The starting design is a 63-residue minibinder that lays two helices against a putative TetR family transcriptional regulator from Nocardiaceae.

Target sequence: MIPTVRQRILDAALDEFYTAGFHAATMRTIAKRAGCSAANVYNHFDNKDELLVEILRAASDEQFTATRNALRKAGPAPAEQWTAAVVAHSLYTARNQRACLVANTELRYLDEVDRKRVVGSRDAQEHLFVTIAEAGVASGDFDVPHVHQAVTAVLTMCAGIALWYRPDGPLTAQAVADSYGVYALNLVGFRPA

Starting binder sequence: SDEEEDDAALEGIRRFLIEGAAYVAKVLRTSDDDDEVYRALSAFHDAAEPLRERSDGIHRRRS

Predicted complex (target, then binder):
């Protein structure tokens, strides 16, 4: 499948932000990487701030969609739901490392309005995890008295995959994600029946 | 070599984040002191910040 011109521009902008940093990236260098004219980039995006916002929103939305899809396929028990959500979240992070690294380092260059546009999808993702953890505590499956702090610790650990993961190294993205499912169950004090 | 040192650093980051989260979880389960819980999570979060800078340096060199 051939990506749209718009998607090629977004992919090129991500790669440019990743390799050169936000400040050094320009609409012209992004256009060169995308294989199109600067005028064509401007037809789709007003400036590089809008490119960064759209890249980060799309990544967050895709991760949220992947997580919801995994939850729909998983069994109803809190442990099954929690594991599916963590595995999907972690797998996305490992497979989309550049977007996650750019989010970690370049979000600070956005003004408050633009930052709010990006973090809304992240809040929705966090609420999925909180909801599952609360259900597990209520049912007695999980033993963690501070649900929000536990979710923060799990998501911080998962975000860290982008920092250390090497796609050409010995661990597959799936193997990493599966191991993080196990770590995250331990973190919420899962008690098998 | 520089590549071996970078790989060791990335592995160190991996282990630190897994072990740090496990420690925070232990405090969450065993402590009834909200300040101890807050300090543990904050320390984990604050220790992760320099790891981001080191990670960025390694990944940008390789790209």
């Amino acid at each position: 499948m051939i990506p749209t011109v718009r998607q090629r521009i977004l992919d090129a902008a991500l790669d440019e932000f990743y390799t050169a940093g936000f400040h050094a990236a320009t609409m012209r260098t992004i256009a060169k990487r995308a294989g199109c004219s600067a005028a064509n980039v401007y037809n789709h995006f007003d400036n590089k701030d809008e490119l960064l916002v759209e890249i980060l929103r799309a990544a967050s939305d895709e991760q949220f969609t992947a997580t919801r899809n995994a939850l729909r396929k998983a069994g109803p028990a809190p442990a099954e739901q929690w594991t599916a959500a963590v595995v999907a979240h972690s797998l996305y992070t490992a497979r989309n490392q550049r977007a996650c690294l750019v989010a970690n380092t370049e979000l600070r260059y956005l003004d408050e309005v633009d930052r709010k546009r990006v973090v809304g999808s992240r809040d929705a993702q966090e609420h999925l995890f909180v909801t599952i953890a609360e259900a597990g505590v209520a049912s007695g499956d999980f033993d963690v008295p501070h649900v929000h702090q536990a979710v923060t610790a799990v998501l911080t650990m998962c975000a860290g995959i982008a920092l250390w993961y090497r796609p050409d190294g010995p661990l597959t993205a799936q193997a990493v994600a599966d191991s993080y499912g196990v770590y995250a169950l331990n973190l919420v004090g899962f008690r098998p029946a | 070599s520089d590549e071996e040192e970078d790989d060791a650093a990335l592995e160190g980051i991996r282990r630190f984040l897994i072990e740090g989260a496990a420690y925070v979880a232990k405090v969450l389960r065993t402590s009834d002191d909200d300040d101890e819980v807050y300090r543990a999570l904050s320390a984990f979060h604050d220790a992760a910040e320099p790891l981001r800078e080191r990670s960025d340096g390694i990944h940008r060199r390789r790209s």

The binder's first helix runs along a largely nonpolar target surface, from Trp164 and Leu163 past Met157, Tyr180 and Tyr183 to Leu187. Its second helix returns across the target's His146, Thr152 and Thr156 and ends near Tyr18. Salt bridges link binder Asp7 to target Arg166 and binder Arg60 to target Glu106.

Nothing here has been tested at the bench: the structures and all effects on binding are a model's predictions. Each mutant is compared with the baseline, the best design up to that point, which is initially the starting design.

Tyrosine in place of Arg14, in the binder's first helix, is predicted to impair binding severely. The arginine packs against target Trp164, whereas the mutant cannot be placed reliably on the target, so its contacts are unknown. A rigid ring may fit this spot less well than a flexible chain.

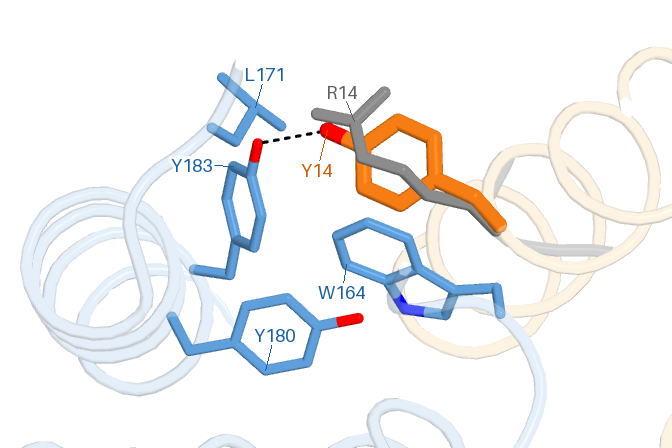
Tyrosine (orange, new) in place of binder Arg14 (gray, old), with target Trp164, Leu171, Tyr180 and Tyr183 in blue. Here and below, any dashes link polar atoms that lie close in one sampled model; some don't hold up in repeat predictions, and the text doesn't count them.

With glutamate in place of Arg14, the predicted effect is negative. Glutamate still lies against target Trp164. Elsewhere, binder Glu11 pairs with target Arg166 and binder Arg29 reaches target Asp143 and Leu187, but the Arg60 salt bridge to target Glu106 disappears. Arginine's length and positive charge may suit the aromatic neighbor better.

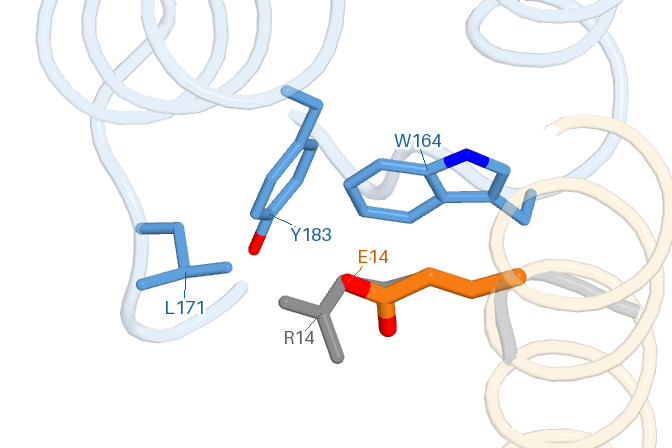
Glutamate in place of binder Arg14, with target Trp164, Leu171 and Tyr183.

Valine in place of Ile18, one turn along the helix, is predicted to impair binding. Both side chains touch target Tyr180 and Tyr183, and binder Arg52 gains a contact with target Thr105. Valine is a carbon smaller, so it probably fills the space against the rings less completely.

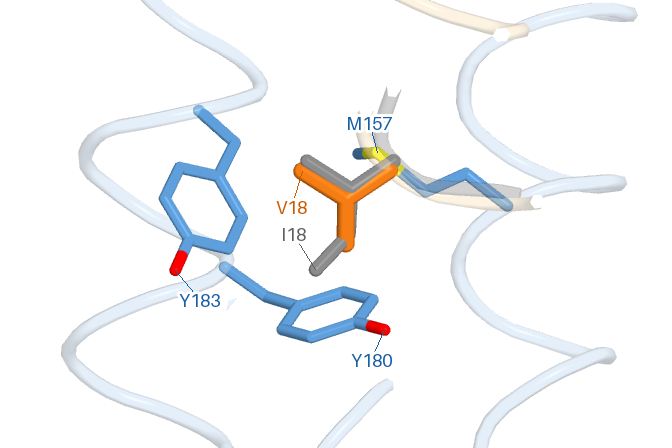
Valine in place of binder Ile18, with target Met157, Tyr180 and Tyr183.

Alanine in place of Ser55, in the second helix, is predicted to improve binding greatly. Serine rests on target Leu163 and hydrogen-bonds to its backbone; alanine keeps only the packing. A hydroxyl must shed water to enter an interface, and this bond may not repay that cost. Alanine also favors helix formation. This mutant becomes the baseline.

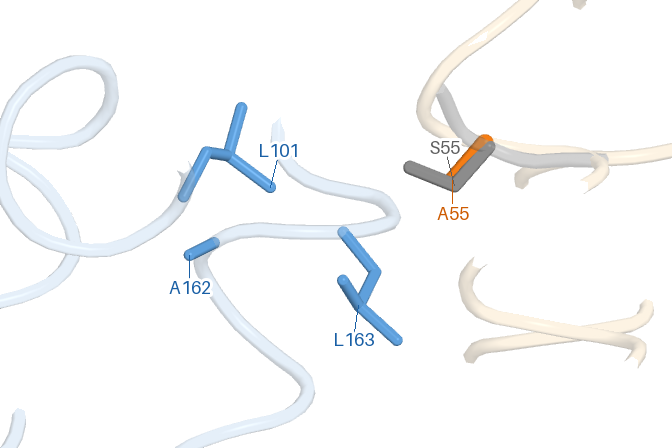
Alanine in place of binder Ser55, with target Leu101, Ala162 and Leu163.

For tyrosine in place of Arg29, late in the first helix, the predicted effect is strongly negative. In the baseline, the arginine lies against target Asp143 and hydrogen-bonds to the backbone of target Asn186. The mutant has no dependable bound structure. Plausibly, a flexible, positive side chain suits this acidic, polar edge better than a ring does.

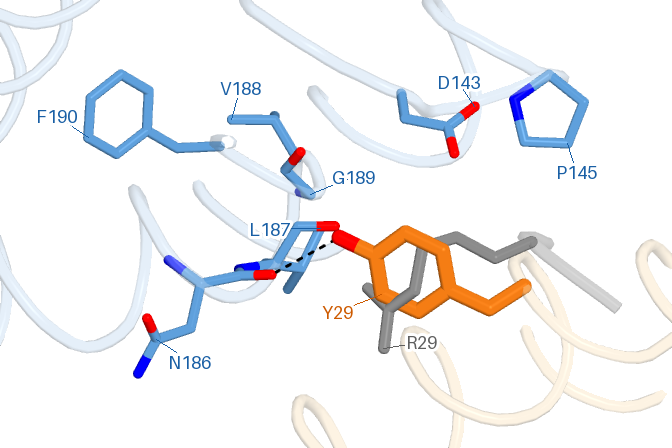
Tyrosine in place of binder Arg29, with target Asp143, Pro145 and Asn186 through Phe190.

Serine in place of Ile18 is predicted to impair binding sharply. The baseline isoleucine nestles against target Met157, Tyr180 and Tyr183, while the mutant's position on the target is uncertain. Taken with valine, this suggests that the site needs nonpolar bulk: trimming it hurts, and a small polar replacement hurts more.

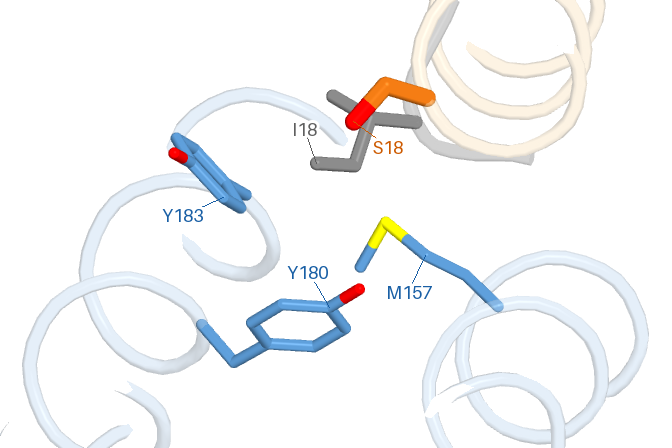
Serine in place of binder Ile18, overlaid on the baseline's pose, with target Met157, Tyr180 and Tyr183.

Threonine in place of Arg60, near the end of the second helix, has a large negative predicted effect. Arginine forms the salt bridge with target Glu106 and a hydrogen bond to the backbone of target Tyr18. Threonine, short and uncharged, merely grazes Tyr18. Binder Ile13 and His59 also lose their packing on target Leu163 and Leu101, respectively, so the disturbance seems to spread.

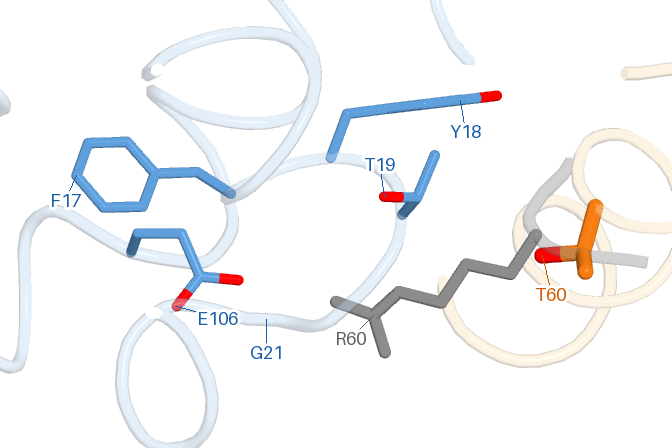
Threonine in place of binder Arg60, with target Phe17, Tyr18, Thr19, Gly21 and Glu106.

Asparagine in place of Asp34, early in the second helix, is predicted to impair binding heavily. The aspartate only brushes target His146, and no trustworthy arrangement emerges for the mutant. So faint a contact does not explain the result. One possibility is that the negative charge stabilizes the start of the binder's own helix.

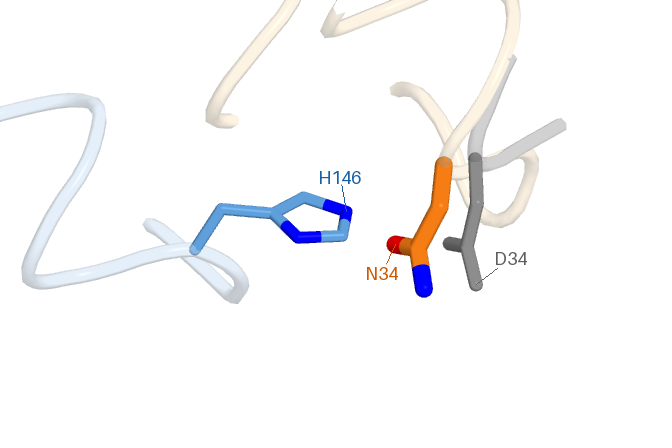
Asparagine in place of binder Asp34, overlaid on the baseline's pose, with target His146.

The predicted effect of methionine in place of Arg60 is negative. Methionine packs against target Tyr18 and Thr19 but reproduces neither the backbone hydrogen bond nor the salt bridge to target Glu106. It costs less than threonine does, which suggests that a long chain recovers part of arginine's contribution and that the charged tip supplies the rest.

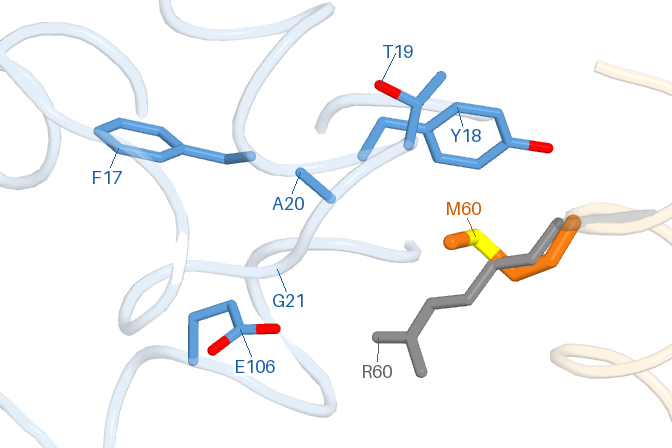
Methionine in place of binder Arg60, with target Phe17 through Gly21 and Glu106.

Alanine in place of Asp56, in the second helix, is predicted to improve binding. Either residue makes only glancing contact with target Leu101 and Thr105; the changes lie elsewhere. Binder Glu49 and Glu53 form salt bridges with target Arg108, and binder Arg52 hydrogen-bonds to target Asn104. Meanwhile, the first helix gives up Asp7's packing on target Arg166, Ala21's on target Leu187 and Arg29's bond to target Asn186. Removing a charged residue that favors helices poorly may let the second helix settle better. The mutation joins Ala55 in the baseline.

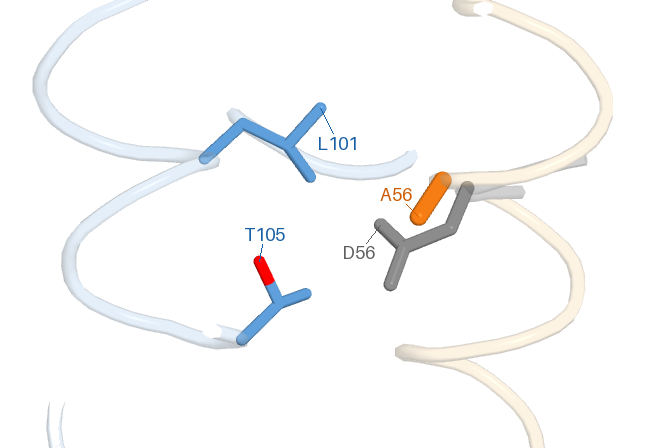
Alanine in place of binder Asp56, with target Leu101 and Thr105.

Methionine in place of Ile13, in the first helix, leaves predicted binding about the same. Isoleucine packs on target Leu163 and Trp164, which methionine only skims. Binder Arg60 regains its hydrogen bond to the backbone of target Tyr18, while binder Arg52 loses its bond to target Asn104. These shifts may offset each other, and isoleucine stays.

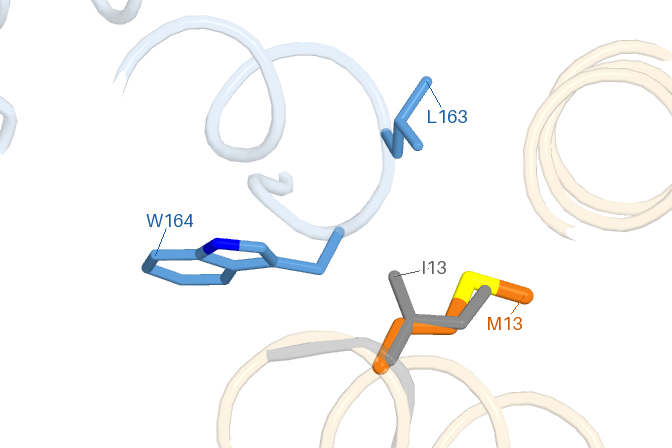
Methionine in place of binder Ile13, with target Leu163 and Trp164.

With glutamine in place of Phe44, midway along the second helix, the predicted effect is negative. The ring covers target Thr156, but glutamine finds no lasting partner. The first helix rearranges too: binder Asp7, Leu28 and Arg29 gain contacts, while Ile13, Arg14 and Ile18 lose theirs with target Leu163, Tyr183 and Met157, respectively. The ring probably both provides nonpolar surface and supports the neighboring helix.

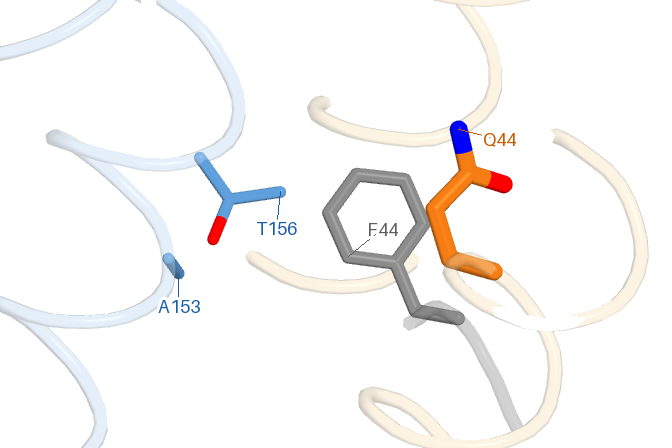
Glutamine in place of binder Phe44, with target Ala153 and Thr156.

Asparagine in place of Arg62, at the end of the second helix, makes no appreciable difference to predicted binding. The arginine sits near target Arg166, a like charge, and asparagine makes no persistent target contact. The repulsion is perhaps mild because a chain end can move and water screens the charges. The baseline is unchanged.

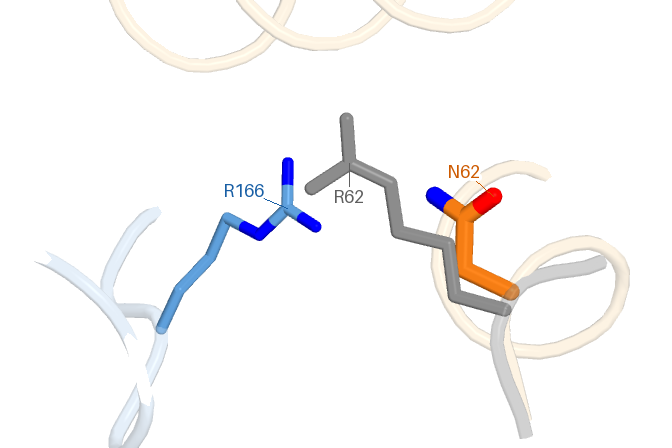
Asparagine in place of binder Arg62, with target Arg166.

For glutamate in place of Asp7, early in the first helix, the predicted effect is essentially neutral. The longer acid keeps the salt bridge to target Arg166 and also packs against it, and binder His45 picks up target Thr152. Either acid appears adequate here, and aspartate is retained.

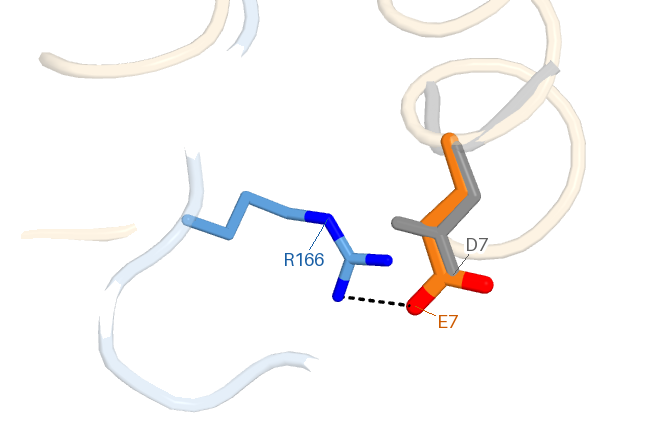
Glutamate in place of binder Asp7, with target Arg166.

Glutamine in place of Ser63, the binder's last residue, is predicted to impair binding. Serine scarcely meets target Tyr18, Thr19 and Arg98. Glutamine packs on the first two and hydrogen-bonds to the third, and binder Arg60 bonds to the Tyr18 backbone again. These gains leave the outcome unexplained, a reminder that added contacts need not make a better design.

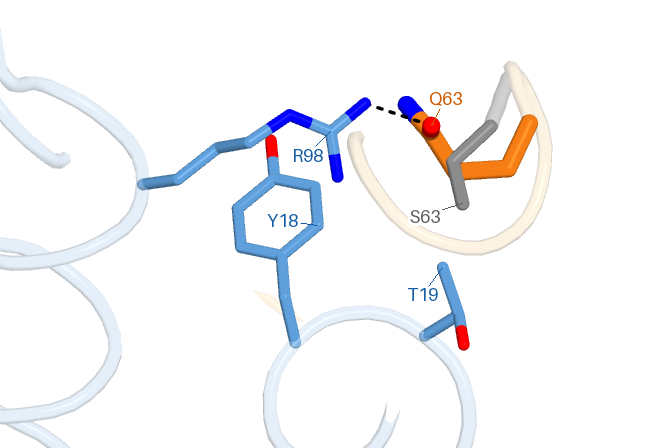
Glutamine in place of binder Ser63, with target Tyr18, Thr19 and Arg98.

Phenylalanine in place of Leu17, in the middle of the first helix, has a positive predicted effect. Leucine packs only on target Gly160, whereas the ring also reaches target Thr156, Met157 and Leu163. Glycine has no side chain and so leaves a hollow on a helix surface, which the ring probably fills more fully. Binder Arg60 also recovers its bond to the backbone of target Tyr18. This mutant becomes the baseline.

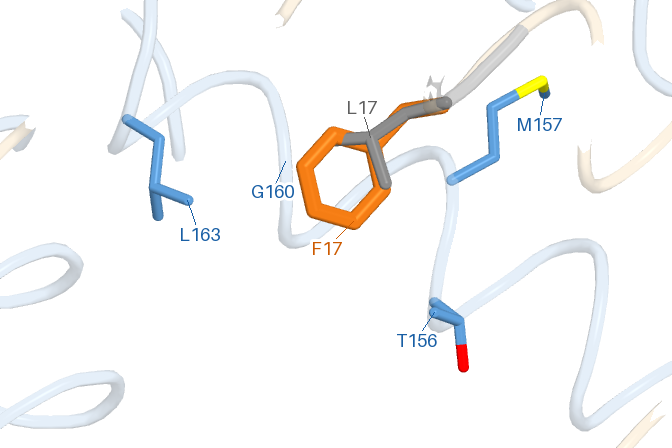
Phenylalanine in place of binder Leu17, with target Thr156, Met157, Gly160 and Leu163.

The best design overall carries Phe17, Ala55 and Ala56. It is predicted to bind much better than the starting design, and its interface is modelled with confidence.

Final binder sequence: SDEEEDDAALEGIRRFFIEGAAYVAKVLRTSDDDDEVYRALSAFHDAAEPLRERAAGIHRRRS

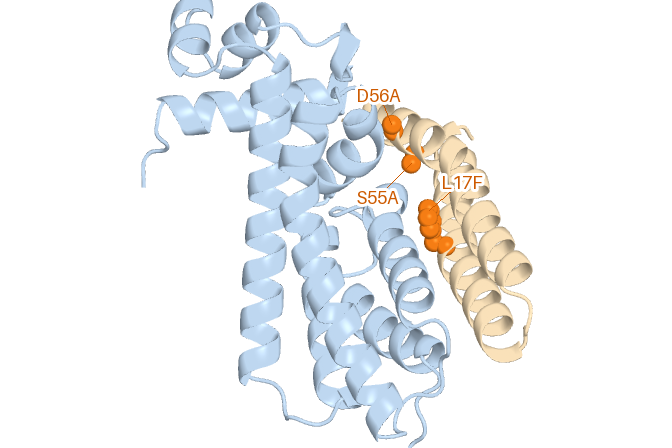
The final complex, with the target in pale blue, the binder in pale orange and the side chains that differ from the start as orange spheres.

Against this target, the predictions favor a well-filled nonpolar center. The binder's preferred residues are phenylalanine at 17 over target Gly160, isoleucine at 18 against target Tyr180 and Tyr183, and phenylalanine at 44 on target Thr156. Binder Leu10, Leu28, Val37 and Leu41 extend this surface, though their contributions are untested. At binder positions 55 and 56, beside target Leu163 and Leu101, alanine is favored over the original polar residues.

Around that center, the predictions favor long, charged side chains: binder Arg14 against target Trp164 and Tyr183, Arg29 by the backbone of target Asn186 and Leu187, and Arg60 reaching target Glu106 and Tyr18. Binder Glu49 and Glu53 pair with target Arg108, and either acid at binder position 7 serves target Arg166. Methionine at binder position 13 and asparagine at 62 are tolerated.

The changes that the predictions disfavor in the binder are smaller side chains at 18, glutamine at 44 or 63, tyrosine at 14 or 29, glutamate at 14, and uncharged replacements for Arg60 or Asp34, even though Asp34 hardly meets the target.